# Side-chain requirements for a nanobody against a glyoxalase-like domain

A surface made largely of proline-rich loops poses a chemical problem: proline has no amide hydrogen to donate and no charge to pair, so a binder must fit against small apolar rings while accommodating the polar groups around them. The site studied here, on a bacterial glyoxalase-like domain-containing protein, was of this kind.

Target sequence: MRFELDHLFVCTAPGAPEAEKLVEFGLHEGPPNRHPGQGTANRRFAFANAMIELLWVSDAHEAQSERARRTLLWERWSGREAEASPFGICLRPADSSSTEPPFPAWQYRPTYLPDPLLMYIGDAGIEEPMWVYLDFMRRSQS

Starting nanobody: DVQLQASGGGSVQAGGSLRLSCVASQNILSFLWMGWYRQVPGSQRERVALIYGGSLNYAGSVEGRFTISRDNAKNSIYLQMNNLKPEDSAVYYCRAMLDKDYWGQGTQVTVSS

Predicted structure:
């Protein structure tokens, strides 16, 4: 079974002021997203078959909610300039045969995802990048 | 405020085809995902097809027969329904996620044997 990068995320200050530097560098900014119930929002930069997500906590109450708390996104974002790695690595299947994440994981069902979709979140602590496997994602055919 | 307008329903004989359209009041690339659901009287709405980013997801009962697509310039998603069966008869709804769930009004699909 093969995996490939779907996207990376980097925790940033609210509103991702760093995005202006990426535009200056020549990257193409796509539409932003919000993650209702998770308390995060992003600005995104797409490449041919991957994406960079600049991610911040937009709603601290939601990010600390029972459903979202185990993701450690609140802690990761809050500690991004100190003890936490600000990075996340989000993988997808390279083909349709993949059924399991390539690392030990727990199943996360954020309120913004429709059933039966879910994410697999790695067990690593916040000092390491957050590992995510998105078994429902495929390479974009734009 | 987001508005979704579904259309394209109608009556068709089994084996026939229909194409549903859903027009959004804003740029559809801003939605986290969009899709089609359907409801038969007395049942819950069920997923038919979703677009999440560039990825497509189908219910098993429609896979191979239905195709979801989008046209960003028209702020629209479509559902091409081929080889229709009587069990596909339902009210079809467009759904989108932005800051919360948004639902369009339904369009009726009736497939006669």
């Amino acid at each position: 079974m093969r995996f490939e990068l779907d996207h990376l995320f980097v925790c940033t200050a609210p509103g991702a002021p760093e995005a202006e530097k990426l535009v200056e560098f020549g990257l193409h900014e796509g539409p932003p997203n919000r993650h209702p119930g998770q308390g995060t929002a992003n600005r995104r930069f797409a490449f041919a078959n991957a994406m960079i997500e600049l991610l911040w906590v937009s709603d601290a109450h939601e990010a600390q909610s029972e459903r979202a708390r185990r993701t450690l996104l609140w802690e990761r974002w809050s500690g991004r300039e100190a003890e936490a790695s600000p990075f996340g690595i989000c993988l997808r299947p390279a083909d349709s045969s993949s059924t399991e994440p390539p690392f030990p994981a727990w199943q996360y069902r954020p309120t913004y995802l429709p059933d039966p979709l879910l994410m697999y979140i790695g067990d690593a602590g916040i000092e390491e990048p957050m590992w995510v496997y998105l078994d429902f994602m495929r390479r974009s055919q734009s | 405020d987001v508005q979704l307008q579904a259309s394209g329903g109608g009556s068709v004989q089994a084996g026939g085809s229909l194409r549903l359209s859903c027009v959004a009041s804003q740029n559809i690339l801003s939605f986290l995902w969009m899709g089609w659901y359907r409801q038969v009287p007395g049942s819950q709405r069920e997923r038919v097809a979703l677009i999440y980013g560039g990825s497509l997801n189908y219910a098993g009962s429609v896979e191979g027969r239905f195709t979801i697509s989008r046209d960003n310039a028209k702020n629209s998603i479509y559902l091409q329904m081929n080889n229709l069966k009587p069990e596909d008869s339902a009210v079809y709804y467009c759904r989108a996620m932005l800051d919360k769930d948004y639902w369009g009004q339904g369009t009726q699909v009736t497939v006669s044997s």

Residues were numbered sequentially along each chain, not by an antibody scheme. All structures and changes in binding were predicted computationally, and none was measured in the laboratory.

At the outset, the binder's CDR1 lay against target Pro31, Asn33, His35, Tyr112 and Pro114, and CDR3 also reached Tyr112. CDR2 met target Leu113, Pro114, Leu117 and the stretch from Phe136 to Arg138, while framework Arg47 rested on target Pro116. Each variant was made from the best design so far, termed the template.

## 1. L98K

Binder Leu98, in CDR3, only grazed target Arg34 and Pro36. Once L98K was introduced, the predicted interaction strengthened, and the variant became the template. Lys98 touched the same residues just as lightly, so the contacts did not explain the gain.

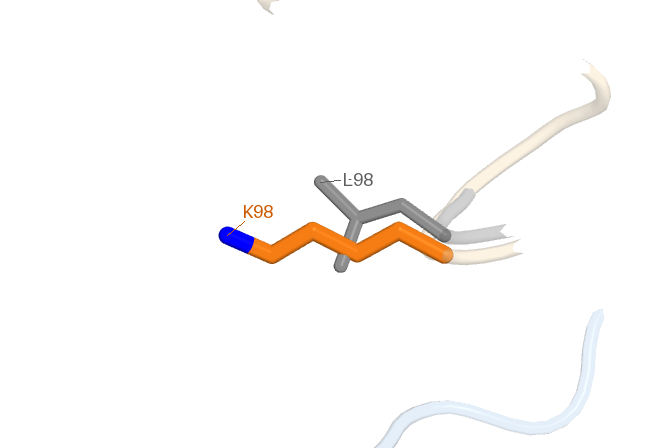
The L98K swap, with the old side chain gray and the new one orange; target residues, blue in other close-ups, are too distant to be drawn. In every panel, a dashed line is a polar contact in that particular model; only those that persist from model to model count as bonds in the text.

## 2. F31L/W33V

In CDR1, binder Phe31 brushed target Asn33, while Trp33 lay against target Pro114 and hydrogen-bonded to the backbone of Tyr112. The effect of F31L/W33V on predicted binding, judged against the template, was a large reduction. No reliable pose emerged. Valine lacks the indole's broad face and NH donor, a plausible cause, although the two swaps were not separated.

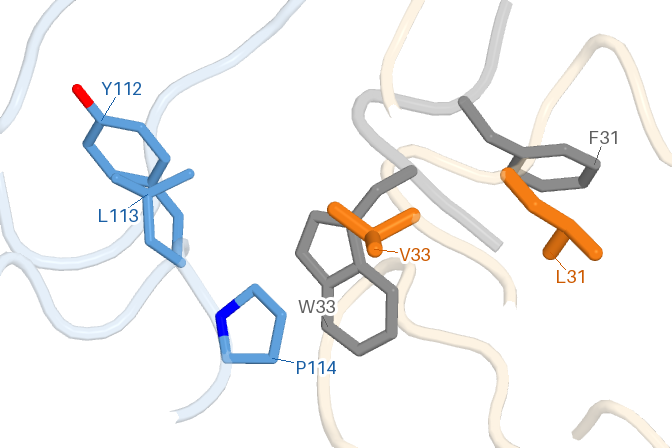
The F31L/W33V swaps, with target Tyr112, Leu113 and Pro114.

## 3. G54L

Binder Gly54, in CDR2, made marginal contact with target Ser140. When G54L was introduced into the template, modelled binding declined sharply. Leu54 formed a backbone-to-backbone hydrogen bond with Ser140, but binder Arg47 lost its contact with target Pro116. Glycine may have allowed a loop shape or close approach that leucine could not.

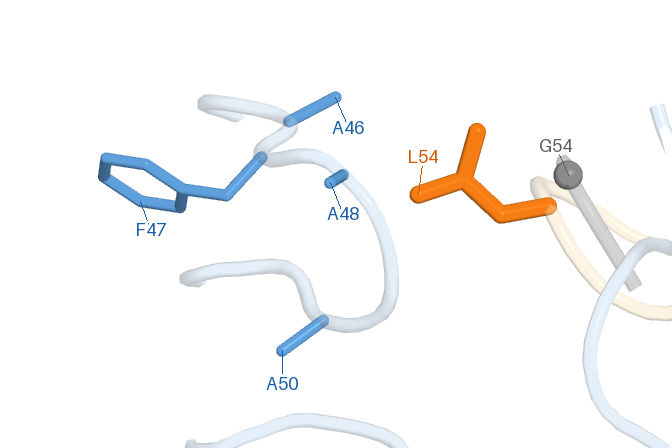
The G54L swap, with the old binder laid onto the new pose, and target Ala46, Phe47, Ala48 and Ala50.

## 4. L50S

Binder Leu50, in CDR2, sat against target Pro114 and Leu117. Compared with the template, the L50S variant was predicted to bind far more weakly. It could not be placed on the target with confidence. Serine is short and polar, and probably left uncovered the apolar surface that leucine had buried.

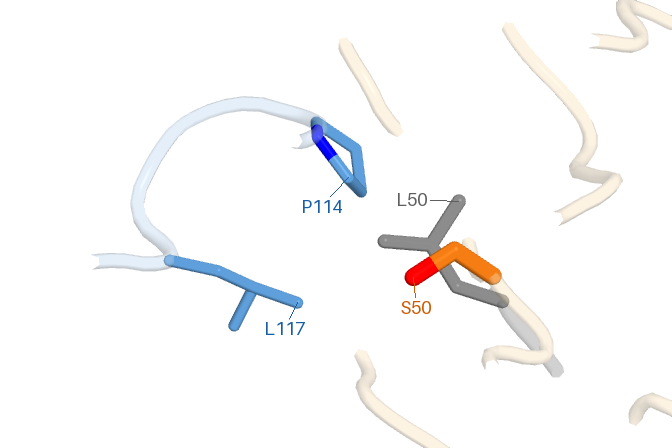
The L50S swap, with target Pro114 and Leu117.

## 5. Y52V/S55Q

In CDR2, binder Tyr52 contacted target Leu113, Phe136 and Met137, while Ser55 touched target Met137 and hydrogen-bonded to the backbone of Arg138. Swapped into the template, Y52V/S55Q boosted predicted binding, and both changes were carried forward.

Val52 now met target Leu117 and Phe136. Gln55 kept the hydrogen bond and lay along both Met137 and Arg138. A compact apolar residue may have fitted the hydrophobic patch better, and the longer glutamine may have added packing while retaining a polar tip. Neither swap was tested alone, so neither could be given the credit.

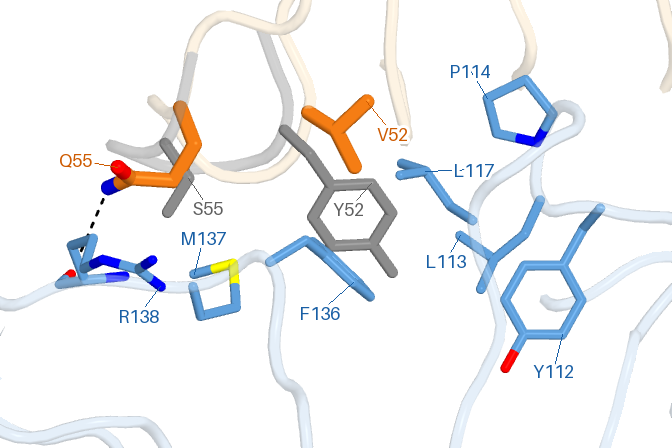
The Y52V/S55Q swaps, with target residues including Leu113, Leu117, Phe136, Met137 and Arg138.

## 6. M97L

Binder Met97, in CDR3, rested on target Tyr112. The computed verdict on M97L was that it destabilized binding. Leu97 retained Tyr112 and also reached target Pro36, but the backbone hydrogen bond from binder Ser30 to target Asn33, present in the template, disappeared. The branched side chain may have fitted less readily than flexible methionine and displaced the neighbouring CDR1.

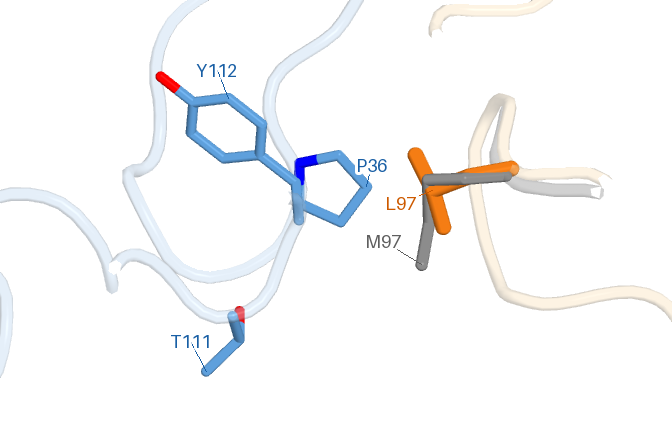
The M97L swap, with target Pro36, Thr111 and Tyr112.

## 7. L29D

In the current template, binder Leu29 of CDR1 only skimmed target Pro31 and Arg44. Once L29D was introduced, the modelled interaction strengthened, and the swap joined the template. Asp29 sat against Pro31. A carboxylate might suit this peripheral position near an arginine better than a hydrocarbon, but no salt bridge was seen, so that explanation remained tentative.

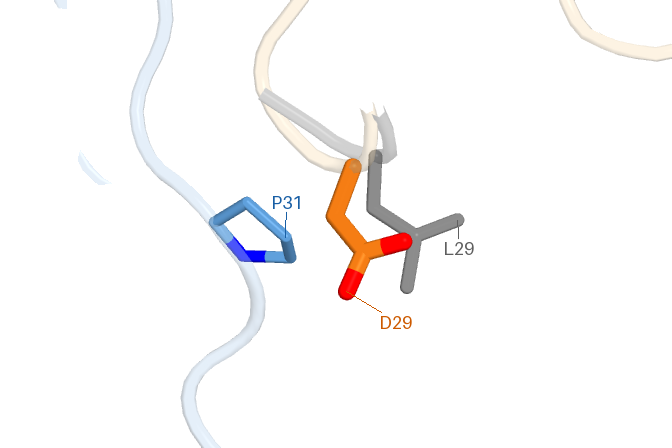
The L29D swap, with target Pro31.

## 8. S30A

Binder Ser30, in CDR1, hydrogen-bonded through its backbone to target Asn33. The effect of S30A on predicted binding was roughly neutral, and the template kept serine. Ala30 made the same bond, suggesting that the main chain did the work here and the hydroxyl added little.

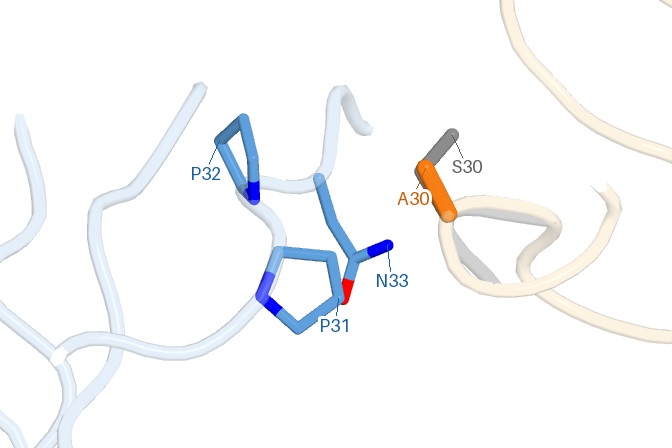
The S30A swap, with target Pro31, Pro32 and Asn33.

## 9. M97Y

This swap placed an aromatic ring where binder Met97 contacted target Tyr112. When M97Y was introduced into the template, computed binding declined steeply. Like leucine, Tyr97 touched target Pro36 and Tyr112, and the bond between binder Ser30 and target Asn33 was again lost. Both results suggested that a wider, less flexible side chain gained local contact at the expense of CDR1, with the larger ring costing more.

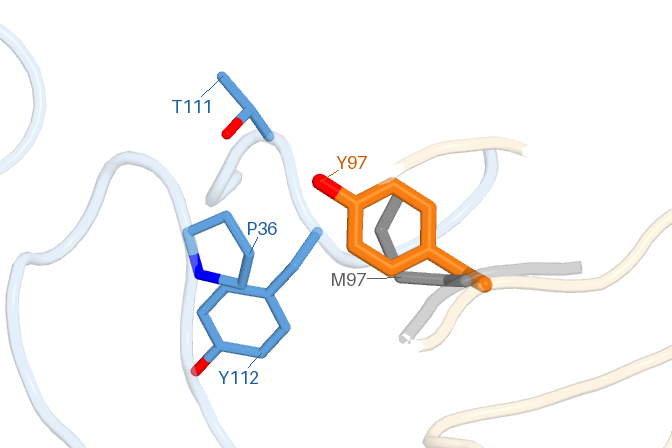
The M97Y swap, with target Pro36, Thr111 and Tyr112.

## 10. D99V

Binder Asp99, in CDR3, lay at the fringe of target Arg34 and Pro36. Against the template, the D99V variant was predicted to bind much more weakly. Val99 was equally peripheral, but binder Ser30 no longer bonded to target Asn33. The direct contacts did not explain so large a loss; aspartate may have supported the loop conformation or offered a favourable charge near Arg34.

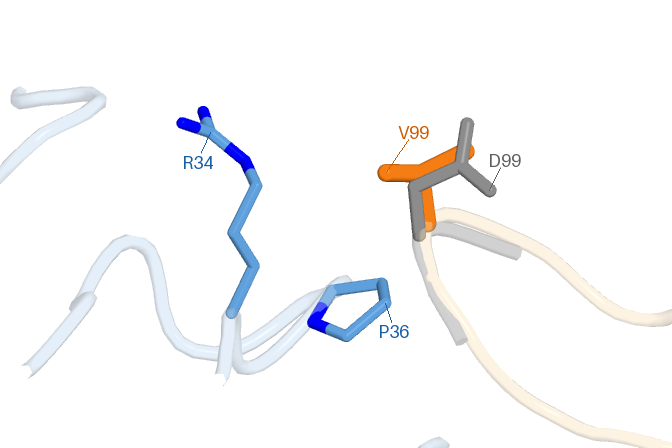
The D99V swap, with target Arg34 and Pro36.

## 11. V52D

Binder Val52 nestled against target Leu117 and Phe136. Swapped into the template, V52D severely impaired predicted binding. No dependable model of the complex resulted. Burying a carboxylate against these hydrocarbon side chains would strip away its water without supplying a partner, which probably explained why aspartate failed where valine and tyrosine had been accommodated.

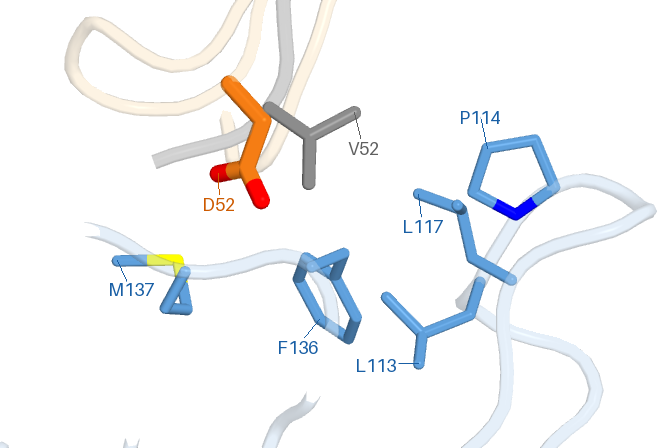
The V52D variant laid onto the earlier design's pose, with target Leu113, Pro114, Leu117, Phe136 and Met137.

## 12. W33N/N57D

Binder Trp33 engaged target Pro114 and the Tyr112 backbone, whereas Asn57, in CDR2, scarcely reached target Leu117. The computed verdict on W33N/N57D was strong destabilization of binding. The pose became uncertain. Asparagine can donate a hydrogen bond but probably lacked the indole's reach and surface, and the new charge at position 57 may also have contributed.

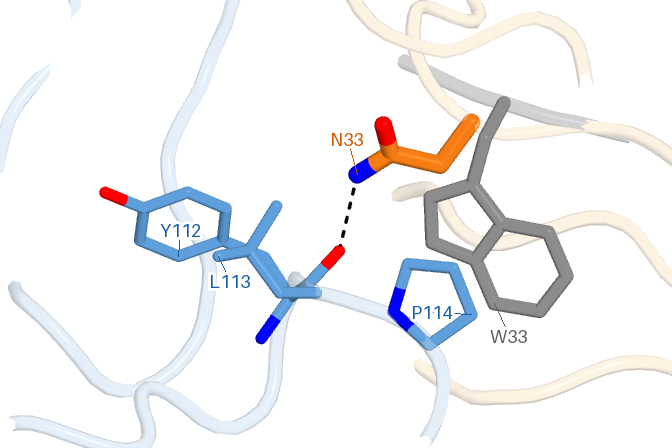
The W33N swap, with target Tyr112, Leu113 and Pro114.

## 13. W33F/L50H

Binder Trp33 and Leu50 both lay against target Pro114, with Trp33 also bonded to the Tyr112 backbone. Once W33F/L50H was introduced, the predicted interaction weakened greatly. No trustworthy placement was found. Phenylalanine preserved aromaticity without the donor, and histidine brought polarity to an apolar contact, so either swap or both could have been responsible.

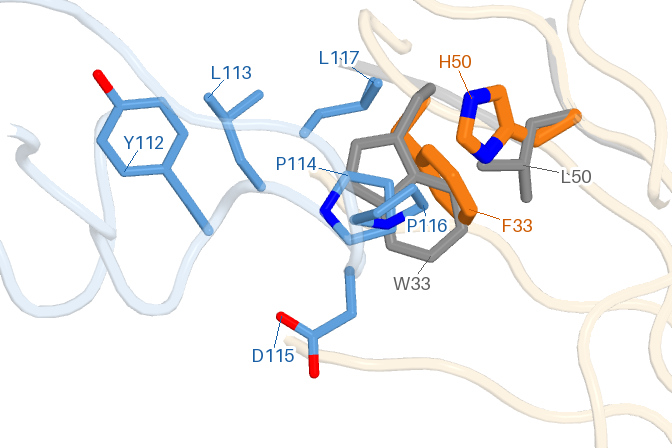
The W33F/L50H variant laid onto the earlier design's pose, with target Tyr112 through Leu117.

## 14. W33I

Here binder Trp33, the partner of target Tyr112 and Pro114, was replaced alone. The effect of W33I on modelled binding was a large reduction. The binder had no well-defined pose. Hydrophobicity alone was apparently insufficient, and a need for the flat indole, its NH or both would fit every variant tried at this position.

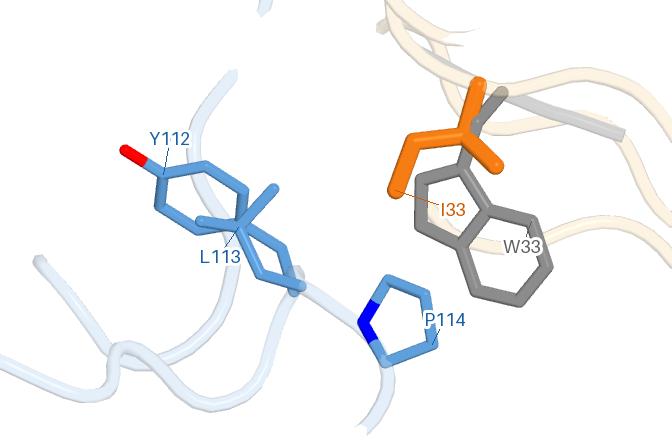
The W33I swap, with target Tyr112, Leu113 and Pro114.

## 15. Q55L

Binder Gln55 ran along target Met137 and Arg138 and hydrogen-bonded to the latter's backbone. When Q55L was introduced into the template, predicted binding fell sharply. Leu55 touched both residues and target Phe136 as well, but made no hydrogen bond. Serine and glutamine had each supplied that bond, and the extra apolar contact apparently could not replace it.

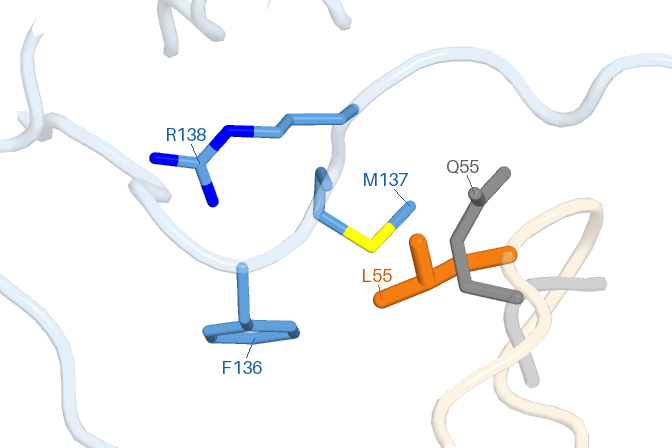
The Q55L swap, with target Phe136, Met137 and Arg138.

## The final design and the preferences of the site

The best design was variant 7, carrying L29D/Y52V/S55Q/L98K. It was predicted to bind far better than the starting nanobody, and its interface was modelled with confidence.

Final sequence: DVQLQASGGGSVQAGGSLRLSCVASQNIDSFLWMGWYRQVPGSQRERVALIVGGQLNYAGSVEGRFTISRDNAKNSIYLQMNNLKPEDSAVYYCRAMKDKDYWGQGTQVTVSS

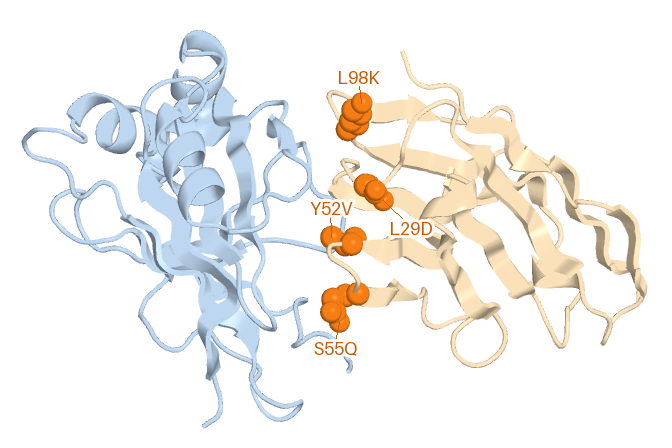
The final complex, with the target pale blue, the binder pale orange and side chains that differ from the start as orange spheres.

The predictions favoured an apolar centre flanked by hydrogen bonds involving the main chain. On the binder, this meant tryptophan at 33 to cover target Pro114 and bond to the Tyr112 backbone, leucine at 50 beside it, and flexible methionine at 97 against Tyr112. It also meant compact valine at 52 against target Leu117 and Phe136, together with glutamine at 55 bonding to the Arg138 backbone. Binder Leu32, against target Asn33, His35 and Tyr112, and binder Arg47, against target Pro116, also formed part of the interface but were never varied.

At the binder's rim, the predictions favoured Asp29, Gly54, Lys98 and Asp99, and accepted serine or alanine at 30. They disfavoured replacing Trp33, placing serine at 50 or a negative charge at 52, and putting branched apolar residues at 54, 55 or 99. Added contacts at 54, 55 and 97 each came with a lost interaction and weaker predicted binding, so the models favoured preserving the existing hydrogen bonds and packing over simply touching more of the target.